Scientist: The target is an ISL3 family transposase from Alphaproteobacteria: MQDFFRPLISSELSIVQILPRADRVVLVARPTAKETCCPCCGFRTARVHSHYQRRLADLPWHGRVVEVQLQARRLRCVNPGCSRQIFTERLPQTVLPKARRTTRLYEHHLAISFATGGEPGSRLSRKLGMPVSGDTLLRMVRMAACEPISAPRVVGVDDWAWRKGQGYGTIICDLERNRVLDLLPDRNADTLASWLGRYPGIEVIARDRRRLRRRRSSRRA

The starting minibinder is: SVREDWRREGGKEEDFELIEEALDMDPEDVFDSLRERGLSLDRAVFYTMHHLRLRAERAAARQ

Backbone model:
Amino acid sequence: MQDFFRPLISSELSIVQILPRADRVVLVARPTAKETCCPCCGFRTARVHSHYQRRLADLPWHGRVVEVQLQARRLRCVNPGCSRQIFTERLPQTVLPKARRTTRLYEHHLAISFATGGEPGSRLSRKLGMPVSGDTLLRMVRMAACEPISAPRVVGVDDWAWRKGQGYGTIICDLERNRVLDLLPDRNADTLASWLGRYPGIEVIARDRRRLRRRRSSRRA
Amino acid sequence: SVREDWRREGGKEEDFELIEEALDMDPEDVFDSLRERGLSLDRAVFYTMHHLRLRAERAAARQ
């Protein structure tokens, strides 16, 4: 009989086993679907080539750190017109191929980093049961900023805590496309002005402001 | 919506407005305050994660 209090990662996975550990909960999971689609041609296949394990971090469960041990498959494409022969199973609602954390965890870590910065974000993430290094949070933000940039029209500008002892920098976001455009090394008006000069199509510049007065004042003072 | 998810997942309605009013607080201070008020770890995590989602919605929606 299934335990009604079992954690749920996504509809794409079934939990096979729940293993309590001293410092975490391990969720052994496998894909729910027997068939999957070739990422190149879209043909459905159930022909398994091989199995492998992926270890993923996920959101906390009842305050505990979660590790997912995913029993993943490599499958063989059966479309004779397709150049792809073997592919790793795609779980588009759960995790990217090669990623070490679920997409939902990544999104939470990114939100924490934008809200607090790298080192403060790492500290908070540990308290929340989803530990991550400050350097990893910084890489996530920088990778988000490296996506291709269309000429922005409406941008958001805000202070961003870089690292302990480095003070604040500036984060710039495209508010129409909801993505990070750049990270500037300081809060100087000249640095921002130089950046803005590279994008003459910008029509609107907006600032997000914090309500915590003592901490908000420090970024301005 | 974050409010609909809050209700579905067992959040108290009066506490959602408290989290909304705290959107300018540092999220770590929100978490610590909830723990100091006596919320269990699990509930403090729940409130803080929804607070973070609200912050992200505010940032995406505007200025």

Colleague: Every structure and every verdict on binding here comes from computation rather than measurement.

Scientist: Will the target be bound less tightly after the binder mutation E21D?

Colleague: No, about equally tightly in the prediction. Neither acidic side chain at this helix 2 position keeps contact with the target. The binder shifts and its Q63 meets target L175, to no evident benefit, so the starting design remains our template.

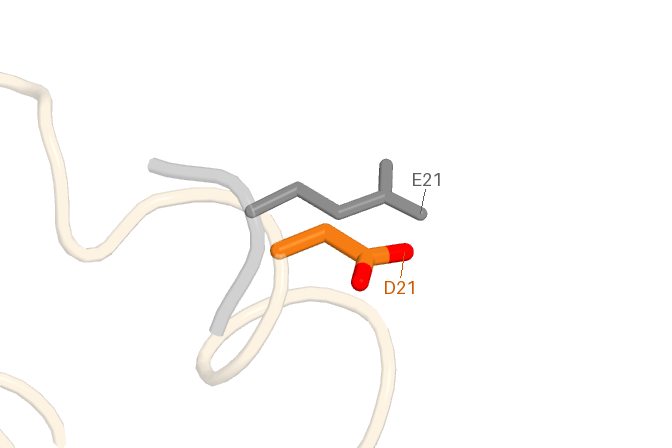
E21D, with the old side chain gray and the new one orange; target residues, blue in these close-ups, are too distant to appear. Dashes in these pictures mark polar contacts in a single prediction; only those that persist from model to model count as bonds in the text.

Scientist: Should I prioritize D32Q when choosing which binders to make?

Colleague: No, predicted binding falls sharply. D32, in helix 3, forms a salt bridge with target K127, and with glutamine the binder cannot be placed reliably. Glutamine is longer and neutral, which suggests that the charge pairing matters.

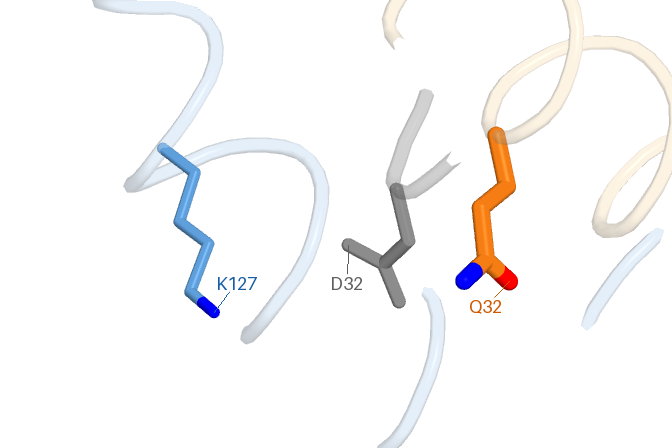
D32Q beside target K127.

Scientist: Does binding survive L52I intact?

Colleague: Yes, and it is predicted to improve. In helix 4, leucine rests against target I112, whereas isoleucine, in a shifted pose, also reaches A111 and A115. Branching nearer the backbone probably fits this nonpolar face of the target helix better. L52I joins the template.

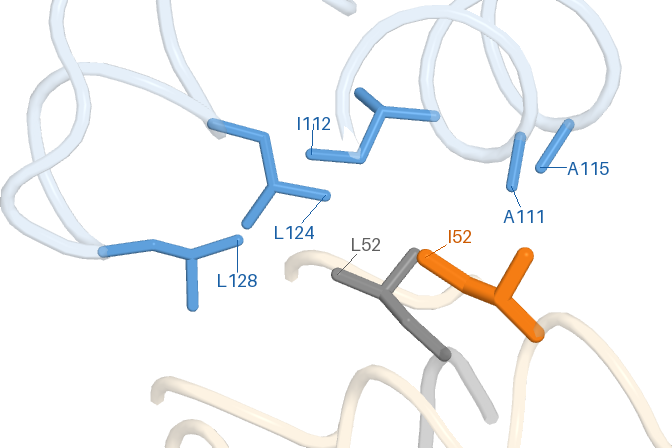
L52I with target A111, I112, A115, L124 and L128.

Scientist: Does R62H loosen the hold on the target?

Colleague: No, the modelled hold is about the same. This loop arginine near the binder's end only grazes target D208, and histidine has no lasting partner, so there seems little to lose. The template keeps R62.

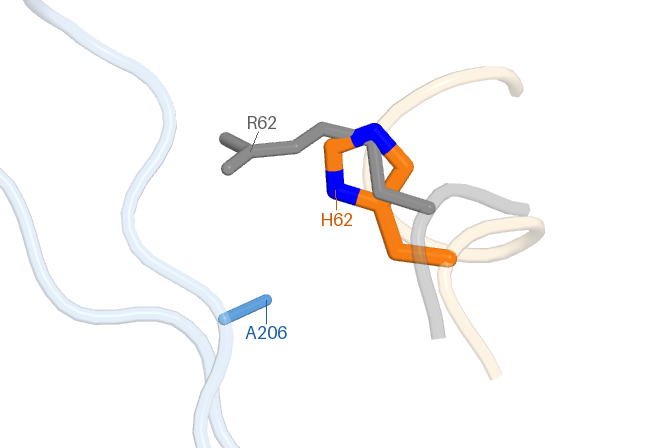
R62H near target A206, with the old binder laid onto the new pose.

Scientist: Is M49F worth prioritizing?

Colleague: No, computed binding falls. M49, in helix 4, lies against target H108 and I112, while phenylalanine touches H108 and A111. The binder moves: its D42 gains a hydrogen bond to target H62, but F31 leaves target L124 and I52 leaves target I112. A rigid ring may fit less easily here than flexible methionine.

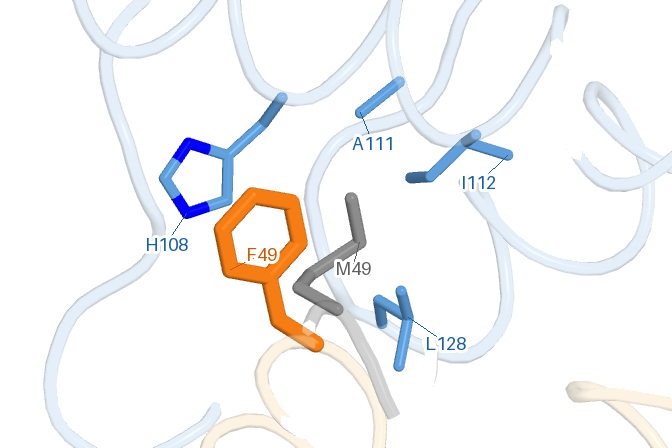
M49F with target H108, A111, I112 and L128.

Scientist: Does binding hold up with L41H?

Colleague: Yes, and the prediction improves. L41, in helix 4, touches G63 in a target loop. Histidine keeps that contact, reaches target L128 and hydrogen-bonds to the backbone of target K127, which leucine's side chain cannot do. These gains apparently outweigh a shift that separates binder F31 from target L124 and binder T48 from target L128. L41H is carried forward.

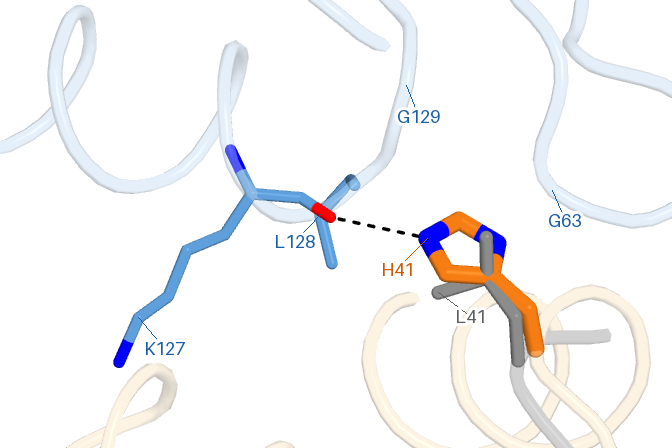
L41H with target G63, K127, L128 and G129.

Scientist: Will the target be bound less tightly after D42N, I52W and R62N together?

Colleague: Yes, far less tightly by prediction, and no dependable pose emerges. In the template, helix 4's D42 touches target W61 and hydrogen-bonds to the backbone of H62 and G63. Binder I52 sits against target A111, I112 and A115, while R62 has no regular partner. Tryptophan could crowd that patch, and asparagine removes a charge, but this round cannot separate their effects.

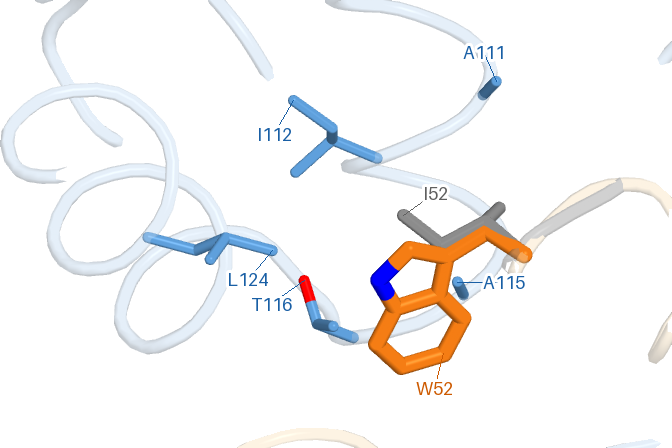
I52W with target A111, I112, A115, T116 and L124, the variant laid onto the earlier design's pose.

Scientist: Should E28P move up my list?

Colleague: There's no particular reason, as expected binding is about unchanged. E28, in helix 3, forms salt bridges with target R123 and K127, while proline simply rests against L124 and K127. The shifted binder also loses H41's hydrogen bond and I52's contacts with target A111 and I112. The contacts don't explain why those losses are tolerated. The template keeps E28.

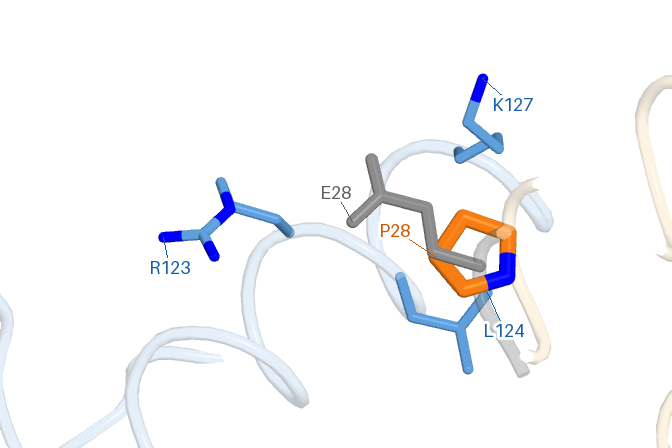
E28P with target R123, L124 and K127.

Scientist: Does binding survive the combination of G10I, H41Q and D42W?

Colleague: No, it is predicted to weaken greatly. Loop position 10 merely goes from brushing target D3 to brushing F4. Q41 keeps the bond to target K127's backbone but loses L128. W42 lies against target F4 and F5, giving up aspartate's bonds to the backbone of H62 and G63. Losing that polar anchor is a plausible cause, though no mutation is isolated.

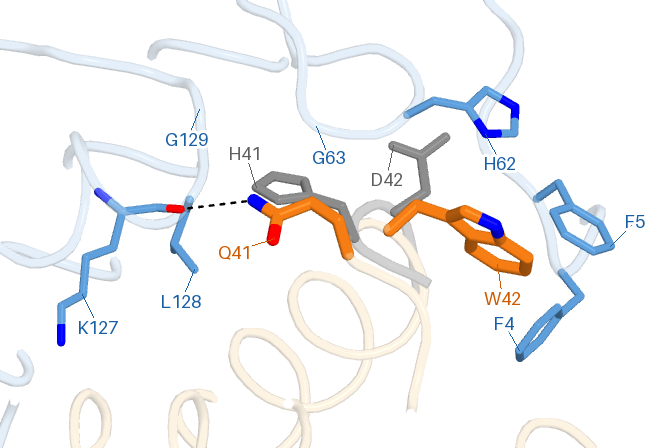
D42W and H41Q with target F4, F5, H62, G63, K127, L128 and G129.

Scientist: Is the target held less tightly with E9Q?

Colleague: No, computed binding is much the same. E9, in helix 1, skims target F4, and glutamine skims F5 and R6, so this charge seems dispensable. A shift brings binder A59 against target R209 without a clear gain, and the template stays.

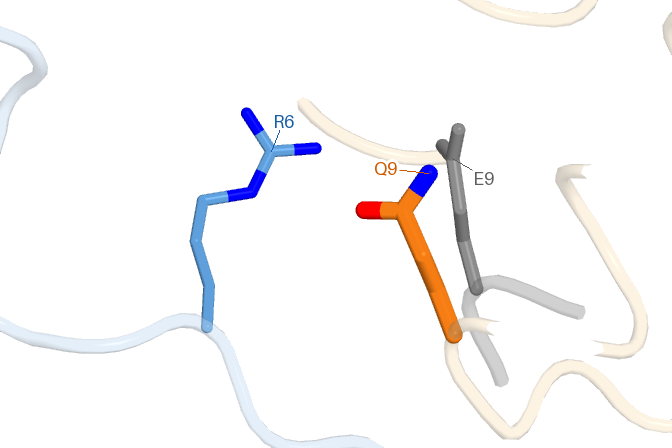
E9Q beside target R6.

Scientist: Would you prioritize R43Y?

Colleague: No, predicted binding drops. R43, in helix 4, has no stable target contact. Tyrosine touches target M1 and hydrogen-bonds to its backbone and to Q2, but the binder moves, taking P27 off target T116 and I52 off target I112. Bonds to a possibly mobile chain end may not repay the lost packing.

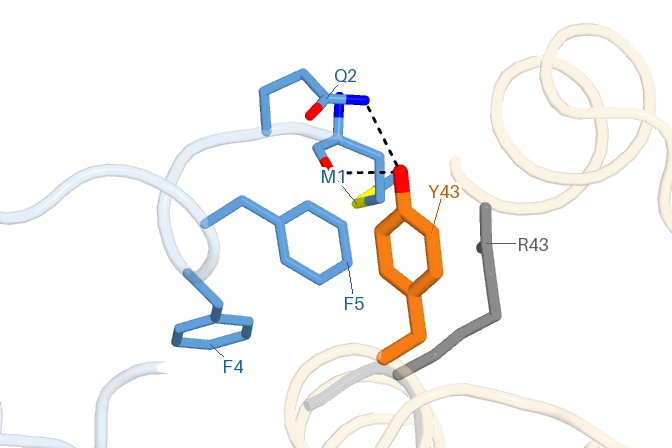
R43Y with target M1, Q2, F4 and F5.

Scientist: Does binding stay intact when M25S, R43Y and R62A come together?

Colleague: Yes, and it improves in the prediction, so this becomes the template. Y43 now lies against target F4. In the new pose, binder E9 and G10 form backbone-to-backbone hydrogen bonds with target F5 and F4 respectively, and D42 gains a salt bridge with target R6 while losing its bond to G63. Since R43Y alone does worse, one or both loop mutations appear to matter. Neither position contacts the target steadily before or after, so how they help is unclear.

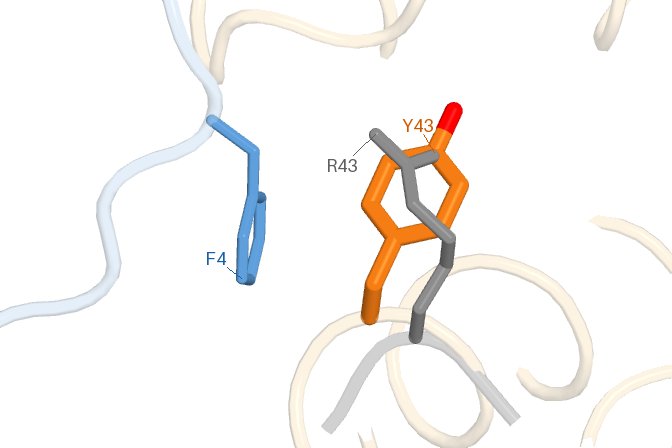
R43Y beside target F4.

Scientist: Will D15Y weaken the grip on the target?

Colleague: Yes, the modelled grip is weaker. Neither residue at this helix 2 position engages the target, yet the binder shifts and loses the backbone bonds to target F4 and F5 and the salt bridge to R6. The effect looks indirect, and the contacts don't reveal its origin.

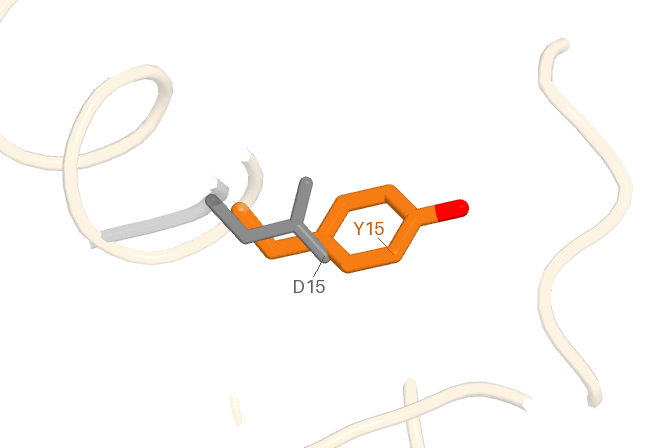
D15Y, with the old binder laid onto the new pose and no target residue near enough to draw.

Scientist: Does P27Q deserve priority?

Colleague: No, expected binding falls steeply. P27, in helix 3, only brushes target T116 and L124, and glutamine brushes those and A115. The pose changes, however, and the same links to target F4, F5 and R6 disappear. Proline restricts the backbone, so it may help set this helix's position.

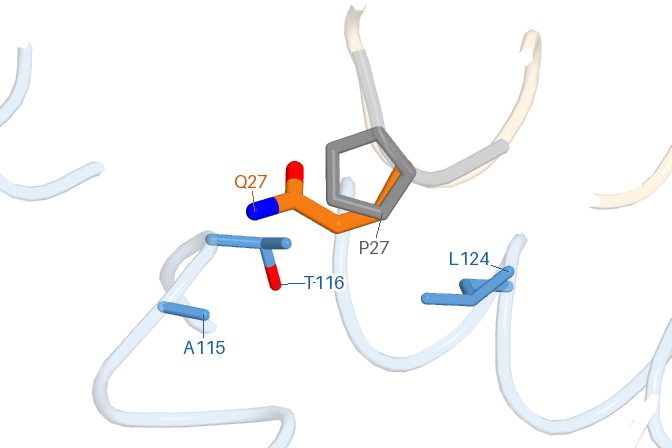
P27Q with target A115, T116 and L124, the old binder laid onto the new pose.

Scientist: Does binding come through I52F intact?

Colleague: No, it weakens in the prediction. Phenylalanine keeps target I112 and A115, loses A111 and extends to T116 and L124. Binder D32 gains packing against target K127, but E28 loses its packing against target R123, and E9 its backbone bond to target F5. The ring reaches farther, yet is probably too bulky to sit as well as isoleucine.

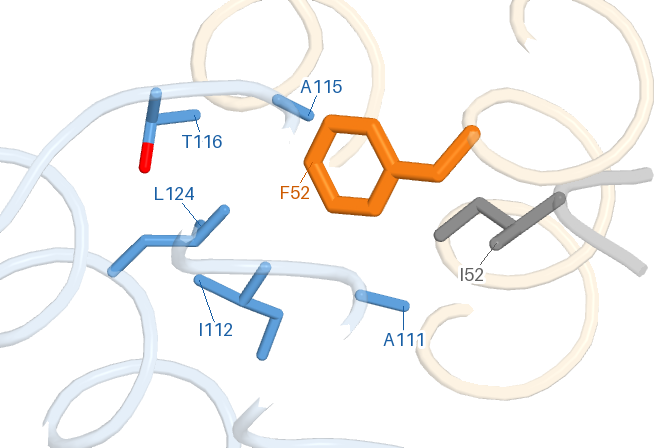
I52F with target A111, I112, A115, T116 and L124.

Scientist: Will the target be bound less tightly after E36Q?

Colleague: No, about equally tightly, as computed. Neither side chain at this helix 3 position maintains a target contact, so removing the charge presumably costs little. The template is unchanged.

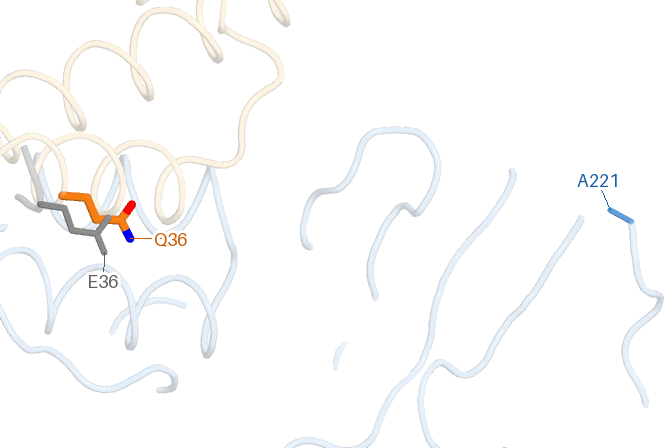
E36Q near target A221.

Scientist: Should I favor E28D?

Colleague: Not particularly, since predicted binding stays about level. The shorter aspartate keeps the salt bridge to target K127 but loses the one to R123, along with glutamate's packing against R123, L124 and K127. Together with E28P, this suggests a tolerant position. E28 stays.

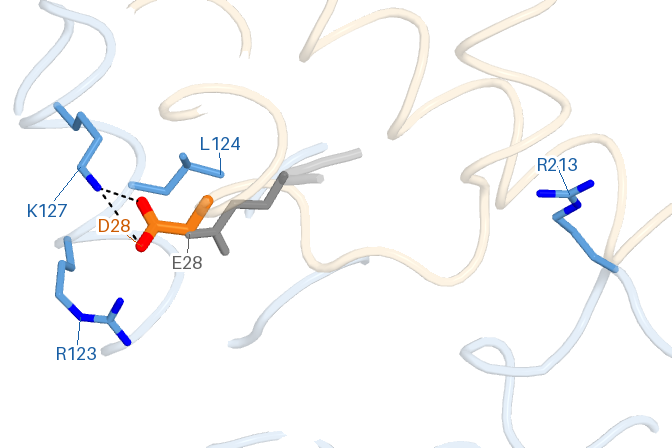
E28D with target R123, L124, K127 and R213.

Scientist: Which design ranks highest overall?

Colleague: The one carrying M25S, L41H, R43Y, L52I and R62A. It has a confidently modelled interface and is predicted to bind far better than the start: SVREDWRREGGKEEDFELIEEALDSDPEDVFDSLRERGLSHDYAVFYTMHHIRLRAERAAAAQ

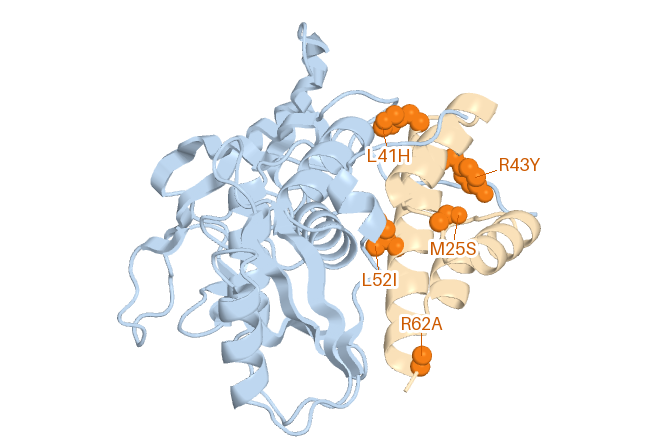
The final complex, with the target pale blue, the binder pale orange and the side chains that differ from the start as orange spheres.

Scientist: What does this target want from a binder?

Colleague: The predictions favor moderately sized nonpolar side chains on helix 4: I52 against target A111, I112 and A115, and M49 against target H108 and I112. Binder F31 and V45 cover target L128, though neither is varied here.

Around that packing, they favor polar anchors: an acidic D32 for target K127, a hydrogen-bonding H41 for that lysine's backbone, and D42 for target R6 and the backbone of H62, although D42 is only ever changed alongside other residues. The aromatic Y43 and F46 meet target F4, while the backbone of binder E9 and G10 pairs with target F5 and F4. Y43 is favored in the company of S25 and A62, but not alone.

Binder position 28 tolerates proline or aspartate despite glutamate's salt bridges, and the single mutations at 9, 21, 36 and 62 make little difference. The predictions argue against aromatic rings at 49 or 52 and against neutralizing D32. They also favor keeping P27 and D15, which seem to support the pose with little or no target contact of their own.